Q: The target is a DNA-binding protein with this sequence: MSEILTPKEVQKKYDWSYMTWYRKREECLVSPYKDAIVMESQRRCHVKAKRFEEFLEWKSQQIYNEQFGLV

The starting antibody Fv, with heavy (HC) and light (LC) chains each numbered sequentially, is: VH: EVQLVESGGGLVQPGGSLRLSCAASGFTLSRVFIHWVRQAPGKGLEWVASIFPKDSYTSYADSVKGRFTISADTSKNTAYLQMNSLRAEDTAVYYCARSPEIDEDEGVPGDLFVLHYWGQGTLVTVSS VL: DIQMTQSPSSLSASVGDRVTITCRASQSIYNRLAWYQQKPGKAPKLLIYSASTLQSGVPSRFSGSRSGTDFTLTISSLQPEDFATYYCQQTGIDSATFGQGTKVEIK

The two are predicted to dock like this:
Amino acid sequence: MSEILTPKEVQKKYDWSYMTWYRKREECLVSPYKDAIVMESQRRCHVKAKRFEEFLEWKSQQIYNEQFGLV
Amino acid sequence: EVQLVESGGGLVQPGGSLRLSCAASGFTLSRVFIHWVRQAPGKGLEWVASIFPKDSYTSYADSVKGRFTISADTSKNTAYLQMNSLRAEDTAVYYCARSPEIDEDEGVPGDLFVLHYWGQGTLVTVSS
Amino acid sequence: DIQMTQSPSSLSASVGDRVTITCRASQSIYNRLAWYQQKPGKAPKLLIYSASTLQSGVPSRFSGSRSGTDFTLTISSLQPEDFATYYCQQTGIDSATFGQGTKVEIK
């Protein structure tokens, strides 16, 4: 069963500042993993924890590939 | 009411320095982004720098990196733009502007660089 | 860096005309785009944010839309007070790049 996190819970889970969370959310929204971010309104969202973790791993692999010229 | 008042503009020689101030009233600086946007005479808008004091976040346009520093003094409710190594192309009206107020519990969906409120601007002229 | 390409650079129109201004982002920015109006000698004024949300107090003749990386500001029936320069701006993160501006002149 997928866990649902609030933005504050995401920040606590990863020990992120608000700006780090905000940056990751924005990166996720323009990625193939945008469905990890569920917009409840213009000012509220929640996070599908498993899907967001998949996004983080995908992003980490993209950074590695770019650093070593594999993409 | 929300107010932003820029000051510190003037005439300065190339290579010189100037510090702009943005005095805020009607809100707390720690809960918003403050931005500097400039407009050269007869030209368009150019974003310069941003600060979110709570996270010590700053960001700069490539054209000013290494020469300009944005800062804030929350006790004075004032943001600053320190401009060093000034060039003729830095001549512009400098505006400060602010984002919506941030509620950390709500996770504001991408409105942080929206410029809801603007000051009246202060003119900086870099000329020999 | 995200580039915002705005067109046209200027246009002339008559009162009552439907005016459209377009802005293209160099990469996906989701809906992170704002539109501003600026009159000579004044600071810009926010019209639209999140691509299509009308700012409070802005007349309903203004609207915004998005198709992929293409964004459009529409004035459904141009009024004399709409003579101004209009700017798009990406509102994402780490930068706040503006389009070059569109000057709207009323015949």
């Amino acid at each position: 069963m997928s866990e649902i996190l609030t933005p504050k819970e995401v920040q606590k889970k990863y020990d992120w500042s608000y700006m780090t969370w905000y940056r990751k959310r924005e990166e996720c929204l323009v990625s193939p993993y945008k469905d990890a971010i569920v917009m409840e309104s213009q000012r509220r969202c929640h996070v599908k924890a498993k899907r967001f973790e998949e996004f983080l791993e995908w992003k980490s692999q993209q950074i590695y590939n770019e650093q070593f010229g594999l993409v | 009411e929300v107010q932003l008042v820029e000051s510190g503009g003037g005439l300065v020689q190339p290579g010189g320095s100037l510090r702009l101030s943005c005095a805020a009233s009607g809100f707390t600086l720690s809960r918003v982004f403050i931005h500097w946007v400039r407009q050269a005479p007869g030209k368009g808008l150019e974003w310069v720098a941003s600060i979110f004091p709570k996270d010590s976040y700053t960001s700069y346009a490539d054209s000013v990196k290494g020469r300009f520093t944005i800062s804030a003094d929350t006790s004075k409710n004032t943001a600053y733009l320190q401009m060093n190594s000034l060039r003729a192309e830095d001549t512009a009206v400098y505006y400060c502007a602010r984002s919506p107020e941030i509620d950390e519990d709500e996770g504001v969906p991408g409105d942080l660089f929206v410029l809801h409120y603007w000051g009246q601007g202060t003119l900086v002229t870099v000329s020999s | 860096d995200i580039q915002m390409t705005q067109s046209p650079s200027s246009l002339s129109a008559s009162v009552g005309d439907r005016v459209t201004i377009t802005c293209r982002a160099s990469q996906s920015i989701y809906n992170r785009l704002a539109w501003y109006q600026q009159k000579p000698g004044k600071a810009p004024k926010l019209l639209i944010y999140s691509a299509s949300t009308l700012q409070s107090g802005v007349p309903s003749r203004f609207s915004g839309s998005r198709s992929g990386t293409d964004f459009t500001l529409t004035i459904s029936s141009l009024q004399p007070e709409d003579f101004a320069t209009y700017y798009c701006q990406q509102t994402g993160i780490d930068s706040a790049t503006f389009g070059q501006g569109t000057k709207v002149e009323i015949k």

A: All structures and effects described here come from computational prediction, with no binding measured.

Q: What does HC I102F + HC G110K + LC I93V do?

A: HC Ile102 rests on target Tyr18, HC Gly110 grazes target Tyr22 and Arg25, and LC Ile93 lies against target Tyr22, Arg23 and Glu26. The predicted effect is neutral. Phenylalanine keeps the Tyr18 contact, the lysine's backbone hydrogen-bonds to Arg25, and valine loses Tyr22. Nearby, HC Asp111 gains a hydrogen bond to Tyr22 while LC Asp94 loses its salt bridge to Arg23, so gains and losses may cancel.

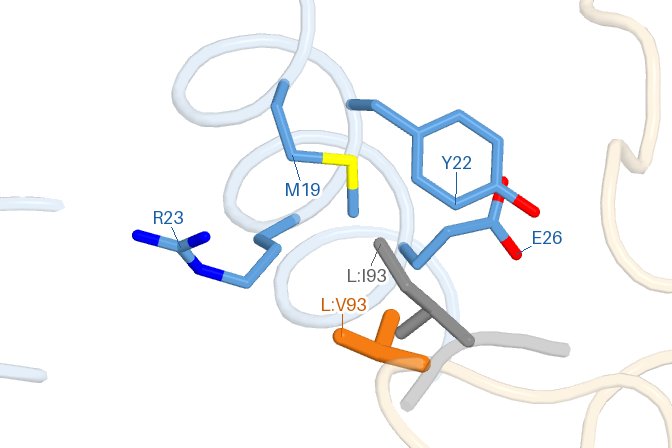
LC I93V near target Tyr22, Arg23 and Glu26, with the old side chain gray, the new one orange and the target's residues blue. Only one of the repeated predictions is pictured each time, with dashes for its possible hydrogen bonds; a bond that most other predictions lack is treated as absent in the text.

Q: And HC G110D, at that same lightly touching glycine?

A: Predicted binding is essentially unchanged. Like lysine, aspartate bonds to target Arg25 through its backbone, which suggests that side-chain charge matters little here.

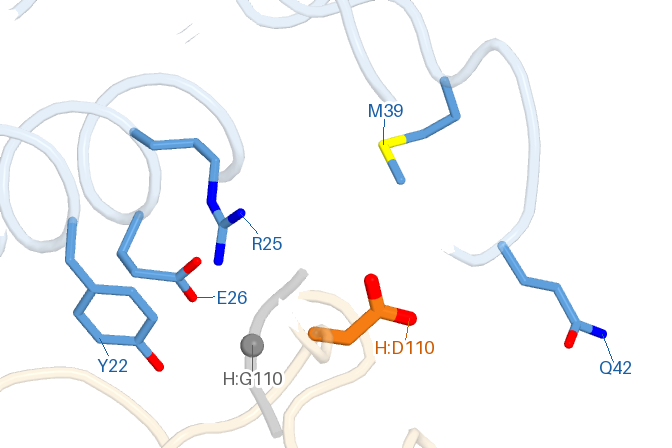
HC G110D with target Tyr22, Arg25 and Glu26.

Q: HC Asp55 hydrogen-bonds to the backbone of target Tyr18 and Met19 and leans on Met19. What about HC D55M?

A: The predicted effect is negligible. Methionine cannot keep those bonds and only brushes Tyr18, so the contacts leave the lack of a penalty unexplained.

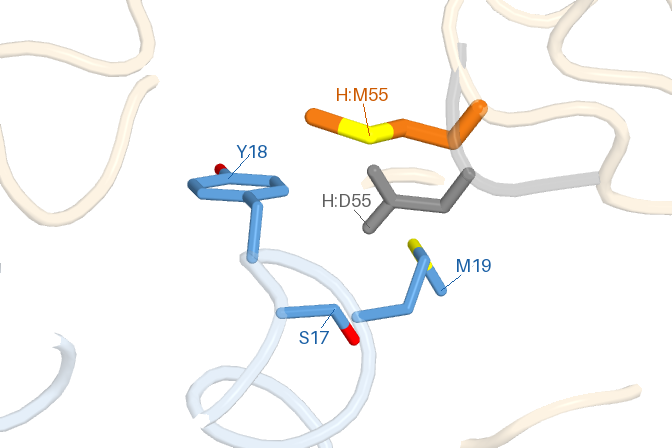
HC D55M beside target Ser17, Tyr18 and Met19.

Q: HC Tyr57 also sits against target Met19. How does HC Y57H fare?

A: About level with the incumbent in predicted binding. Histidine still covers Met19, so a smaller ring seems adequate, although LC Ile93 slips off target Tyr22 and Arg23.

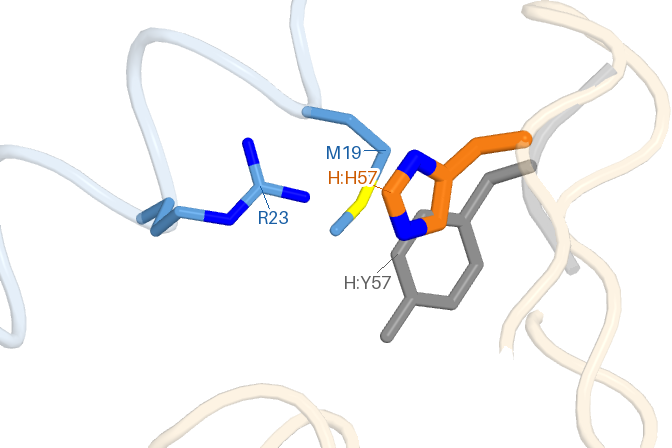
HC Y57H with target Met19 and Arg23.

Q: What if HC Asp55, with its bonds to the target backbone, undergoes the change D55E?

A: That is predicted to boost binding, and this mutant becomes the incumbent. Glutamate keeps both backbone bonds, adds a hydrogen bond to target Ser17, and lies along Ser17, Tyr18 and Met19. HC Val108 also settles against target Tyr18 and Tyr22. The extra methylene probably lets the same acidic group reach more partners.

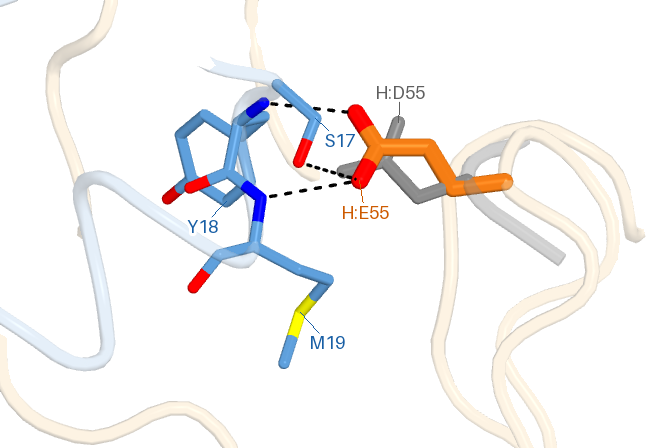
HC D55E next to target Ser17, Tyr18 and Met19.

Q: HC Leu112 now touches target Tyr22 and bonds to it through the backbone. What does HC L112Q do?

A: It leaves predicted binding about the same. Glutamine preserves both interactions and reaches target Tyr18. HC Glu106 gains a salt bridge to target Arg43, but HC Val108 leaves both tyrosines, perhaps an even trade.

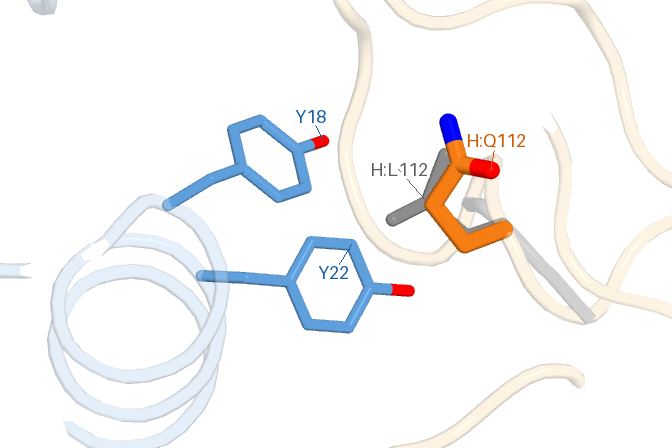
HC L112Q with target Tyr18 and Tyr22.

Q: What about HC E55Y + HC P109Q + LC S28I?

A: HC Glu55 holds target Ser17 through Met19, HC Pro109 rests on target Arg43, and LC Ser28 skims target Val30. The predicted effect is strongly negative. No reliable binding arrangement emerges, so there are no new contacts to read. A bulky ring replacing the acid could be responsible, as could a loop loosened by losing proline, but no change is isolated.

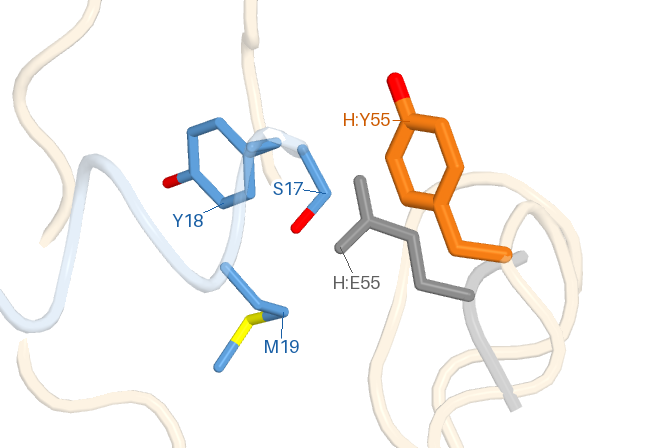
HC E55Y with target Ser17, Tyr18 and Met19.

Q: Returning to the leucine on target Tyr22, how does HC L112P compare?

A: No real difference in binding is predicted. Proline still touches Tyr22, though the backbone bond goes and HC Val108 again leaves the tyrosines. All three residues tried here contact Tyr22, which may be all the position needs.

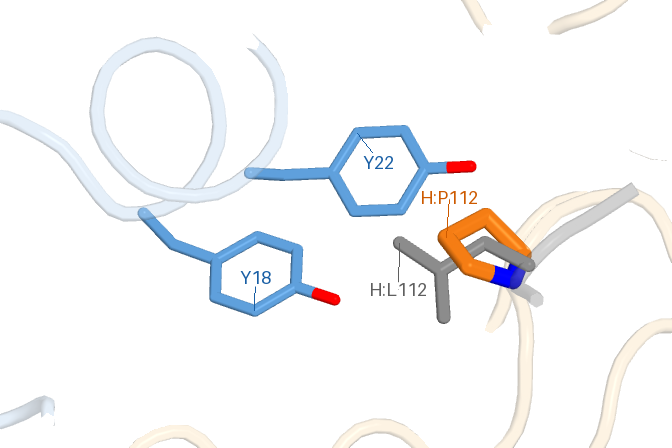
HC L112P beside target Tyr18 and Tyr22.

Q: The backbone of LC Gly92 hydrogen-bonds to target Tyr22 too. What happens with LC G92P?

A: The predicted effect is neutral. Proline makes no lasting target contact, while neighboring LC Ile93 picks up target Glu27. The glycine's bond appears dispensable.

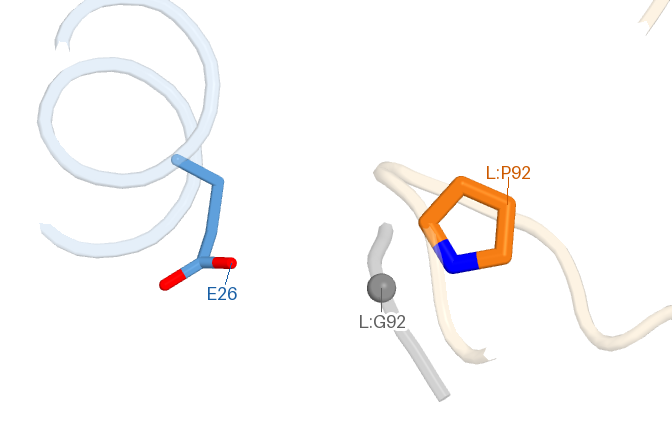
LC G92P near target Glu26.

Q: And HC F33W + HC D111N?

A: HC Phe33 lies against target Met19, and HC Asp111 hardly reaches target Tyr22. Binding is predicted to hold steady. Both replacements keep those contacts. HC Asp103 gains a salt bridge to target Arg44, and HC Glu104 and Asp105 gain hydrogen bonds, but lost packing around target Tyr18 and Tyr22 may offset them.

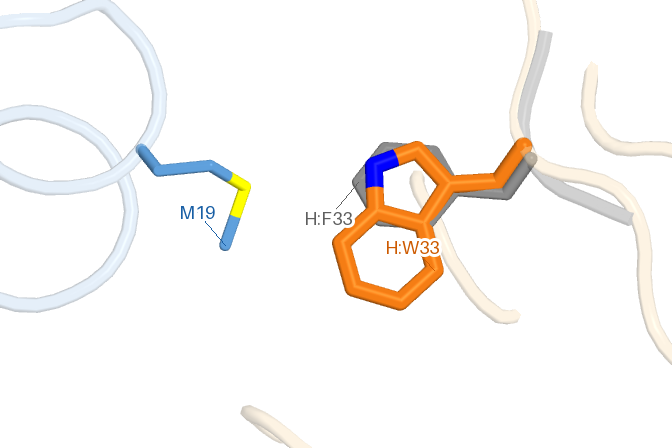
HC F33W with target Met19.

Q: What does HC E55D + LC Y30G do?

A: HC Glu55 bonds to target Ser17 and the adjoining backbone, and LC Tyr30 covers target Leu29. The pair is predicted to diminish binding sharply, and the model finds no dependable placement for the antibody. The starting design docked with aspartate at HC 55, so suspicion falls on stripping the ring from Leu29, though that change is not tested alone.

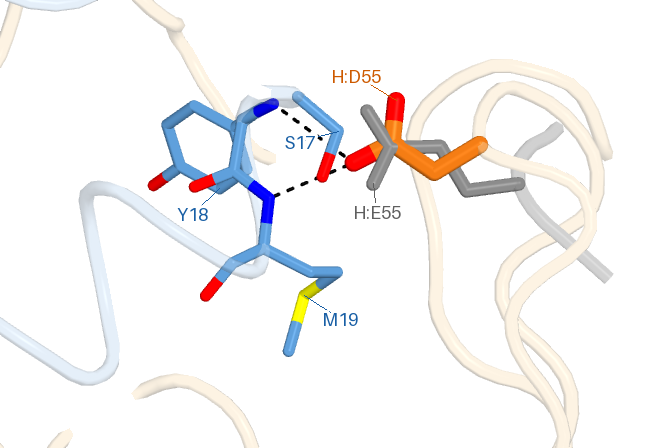
HC E55D beside target Ser17, Tyr18 and Met19.

Q: How about HC F52Y + HC D105E + HC V108G?

A: In the incumbent, HC Phe52 touches target Met19, HC Asp105 has no stable partner, and HC Val108 lies against target Tyr18, Tyr22 and Arg25. The predicted effect is positive, and all three changes carry forward. Tyrosine stays on Met19, glutamate just reaches target Lys8, and glycine bonds to Arg25 through its backbone. HC Leu112 adds contact with Met19, and LC Ile93 with target Glu27. Glycine may let the loop fit more closely, but the credit cannot be divided.

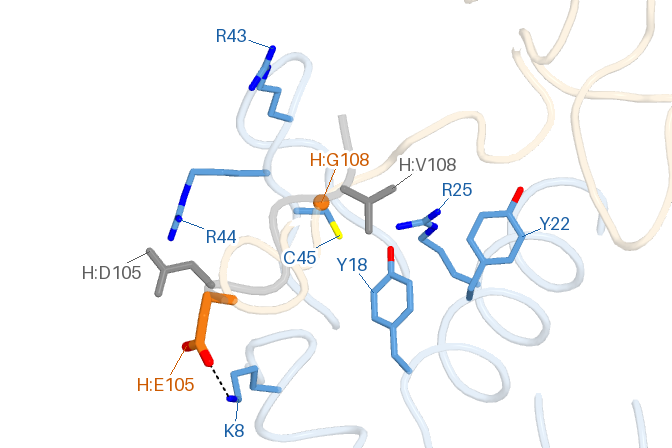
HC V108G and HC D105E with target Lys8, Tyr18, Tyr22 and Arg25.

Q: What follows from HC Y52M + LC I93V?

A: HC Tyr52 rests on target Met19, and LC Ile93 on target Glu26 and Glu27. This mutant is predicted to diminish binding. Methionine finds no consistent partner, valine shifts to target Tyr22 and Arg23, and HC Glu55 loses its bonds to target Ser17 and the Met19 backbone. Since LC I93V appeared in an earlier neutral mutant, HC Y52M is the likelier cause, though unproven.

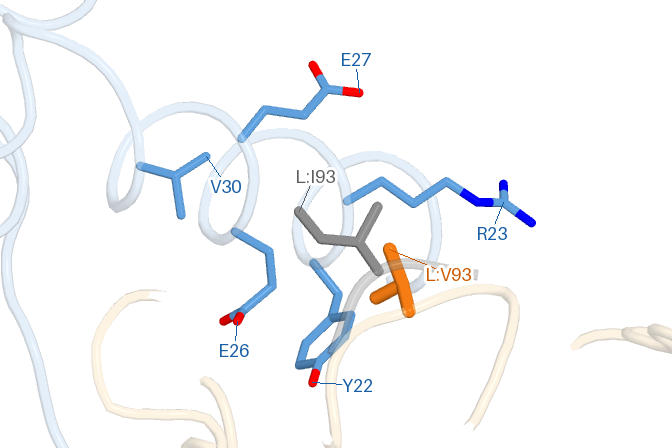
LC I93V with target Tyr22, Arg23, Glu26 and Glu27.

Q: And HC Y52R + HC P109R, replacing the tyrosine on target Met19 and the proline on target Arg43?

A: Together they are predicted to boost binding, giving a new incumbent. HC Arg52 keeps the Met19 contact. HC Arg109 bonds to target Arg25 through its backbone, although its positive charge sits close to Arg43. HC Glu106 now lies against Arg43, the HC Gly110 backbone bonds to target Tyr22, and LC Thr53 meets target Gln42, while a few contacts go, including the bond from HC Glu55 to the Tyr18 backbone. A reseated loop may outweigh the repulsion, but neither arginine is tested alone.

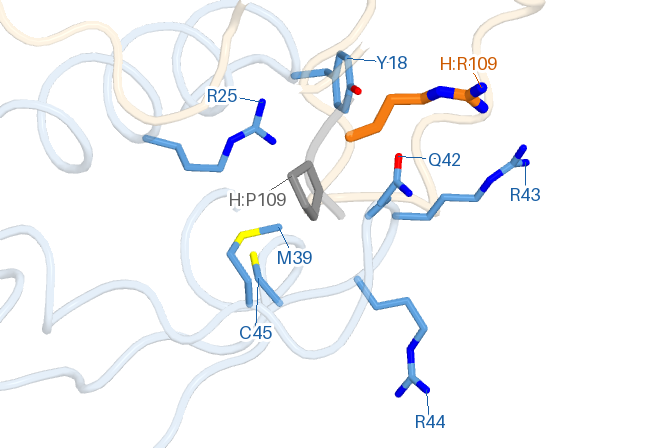
HC P109R with target Arg25, Gln42 and Arg43.

Q: What about HC I102L + HC E106Y?

A: HC Ile102 sits on target Tyr18, and HC Glu106 lies against target Arg43, forming a salt bridge. The predicted effect is negative. Leucine falls away from Tyr18, and tyrosine moves to target Arg44. The salt bridge from HC Glu105 to target Lys8 also disappears, as does LC Thr53's packing on target Gln42. Losing the charge pairs and losing the Tyr18 contact are both plausible causes.

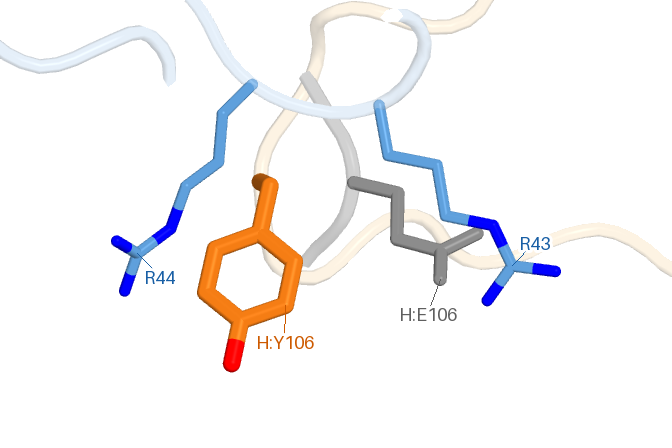
HC E106Y beside target Arg43 and Arg44.

Q: Which design is best overall?

A: The incumbent, HC F52R + HC D55E + HC D105E + HC V108G + HC P109R relative to the start. Its predicted binding is far better, with moderate confidence in the modelled interface. Its sequence is: VH: EVQLVESGGGLVQPGGSLRLSCAASGFTLSRVFIHWVRQAPGKGLEWVASIRPKESYTSYADSVKGRFTISADTSKNTAYLQMNSLRAEDTAVYYCARSPEIDEEEGGRGDLFVLHYWGQGTLVTVSS VL: DIQMTQSPSSLSASVGDRVTITCRASQSIYNRLAWYQQKPGKAPKLLIYSASTLQSGVPSRFSGSRSGTDFTLTISSLQPEDFATYYCQQTGIDSATFGQGTKVEIK

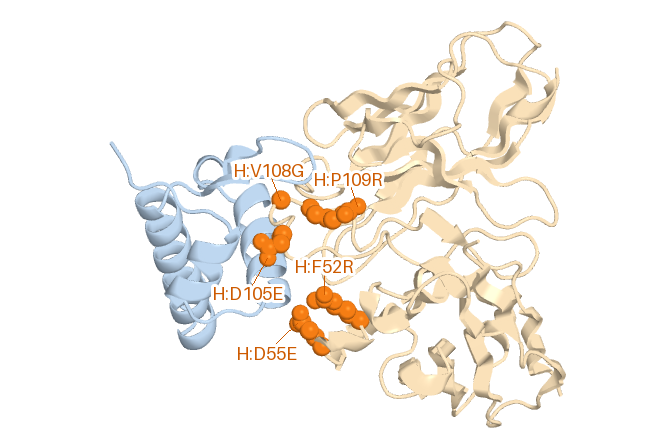
The whole final complex, with the target pale blue, the binder pale orange and the side chains that differ from the start as orange spheres.

Q: What does this target want from a binder?

A: The predictions favor surrounding target Met19 with HC 33, 52, 55 and 57. Rings suit HC 33 and 57, while phenylalanine, tyrosine and arginine all maintain target contact from HC 52. Glutamate at HC 55 is the only gain traced to a single change, though the final model retains only its packing on Met19. Target Tyr18 takes a hydrophobic partner at HC 102, and target Tyr22 accepts varied side chains at HC 112.

The target's basic residues are met by HC CDR3, with glutamates at HC 105 and 106 pairing with Lys8 and Arg43. The backbone of HC 107 to 110, rich in glycine, bonds to target Trp21, Tyr22, Arg25 and Arg43. LC Tyr30 covers target Leu29, LC Arg32 pairs with target Glu26, and LC Thr53 bonds to target Gln42.

With the caveat that each appears only alongside other changes, the predictions argue against removing the LC Tyr30 ring, placing methionine at HC 52 or tyrosine at HC 55, and giving up the acid at HC 106 or the Tyr18 contact at HC 102.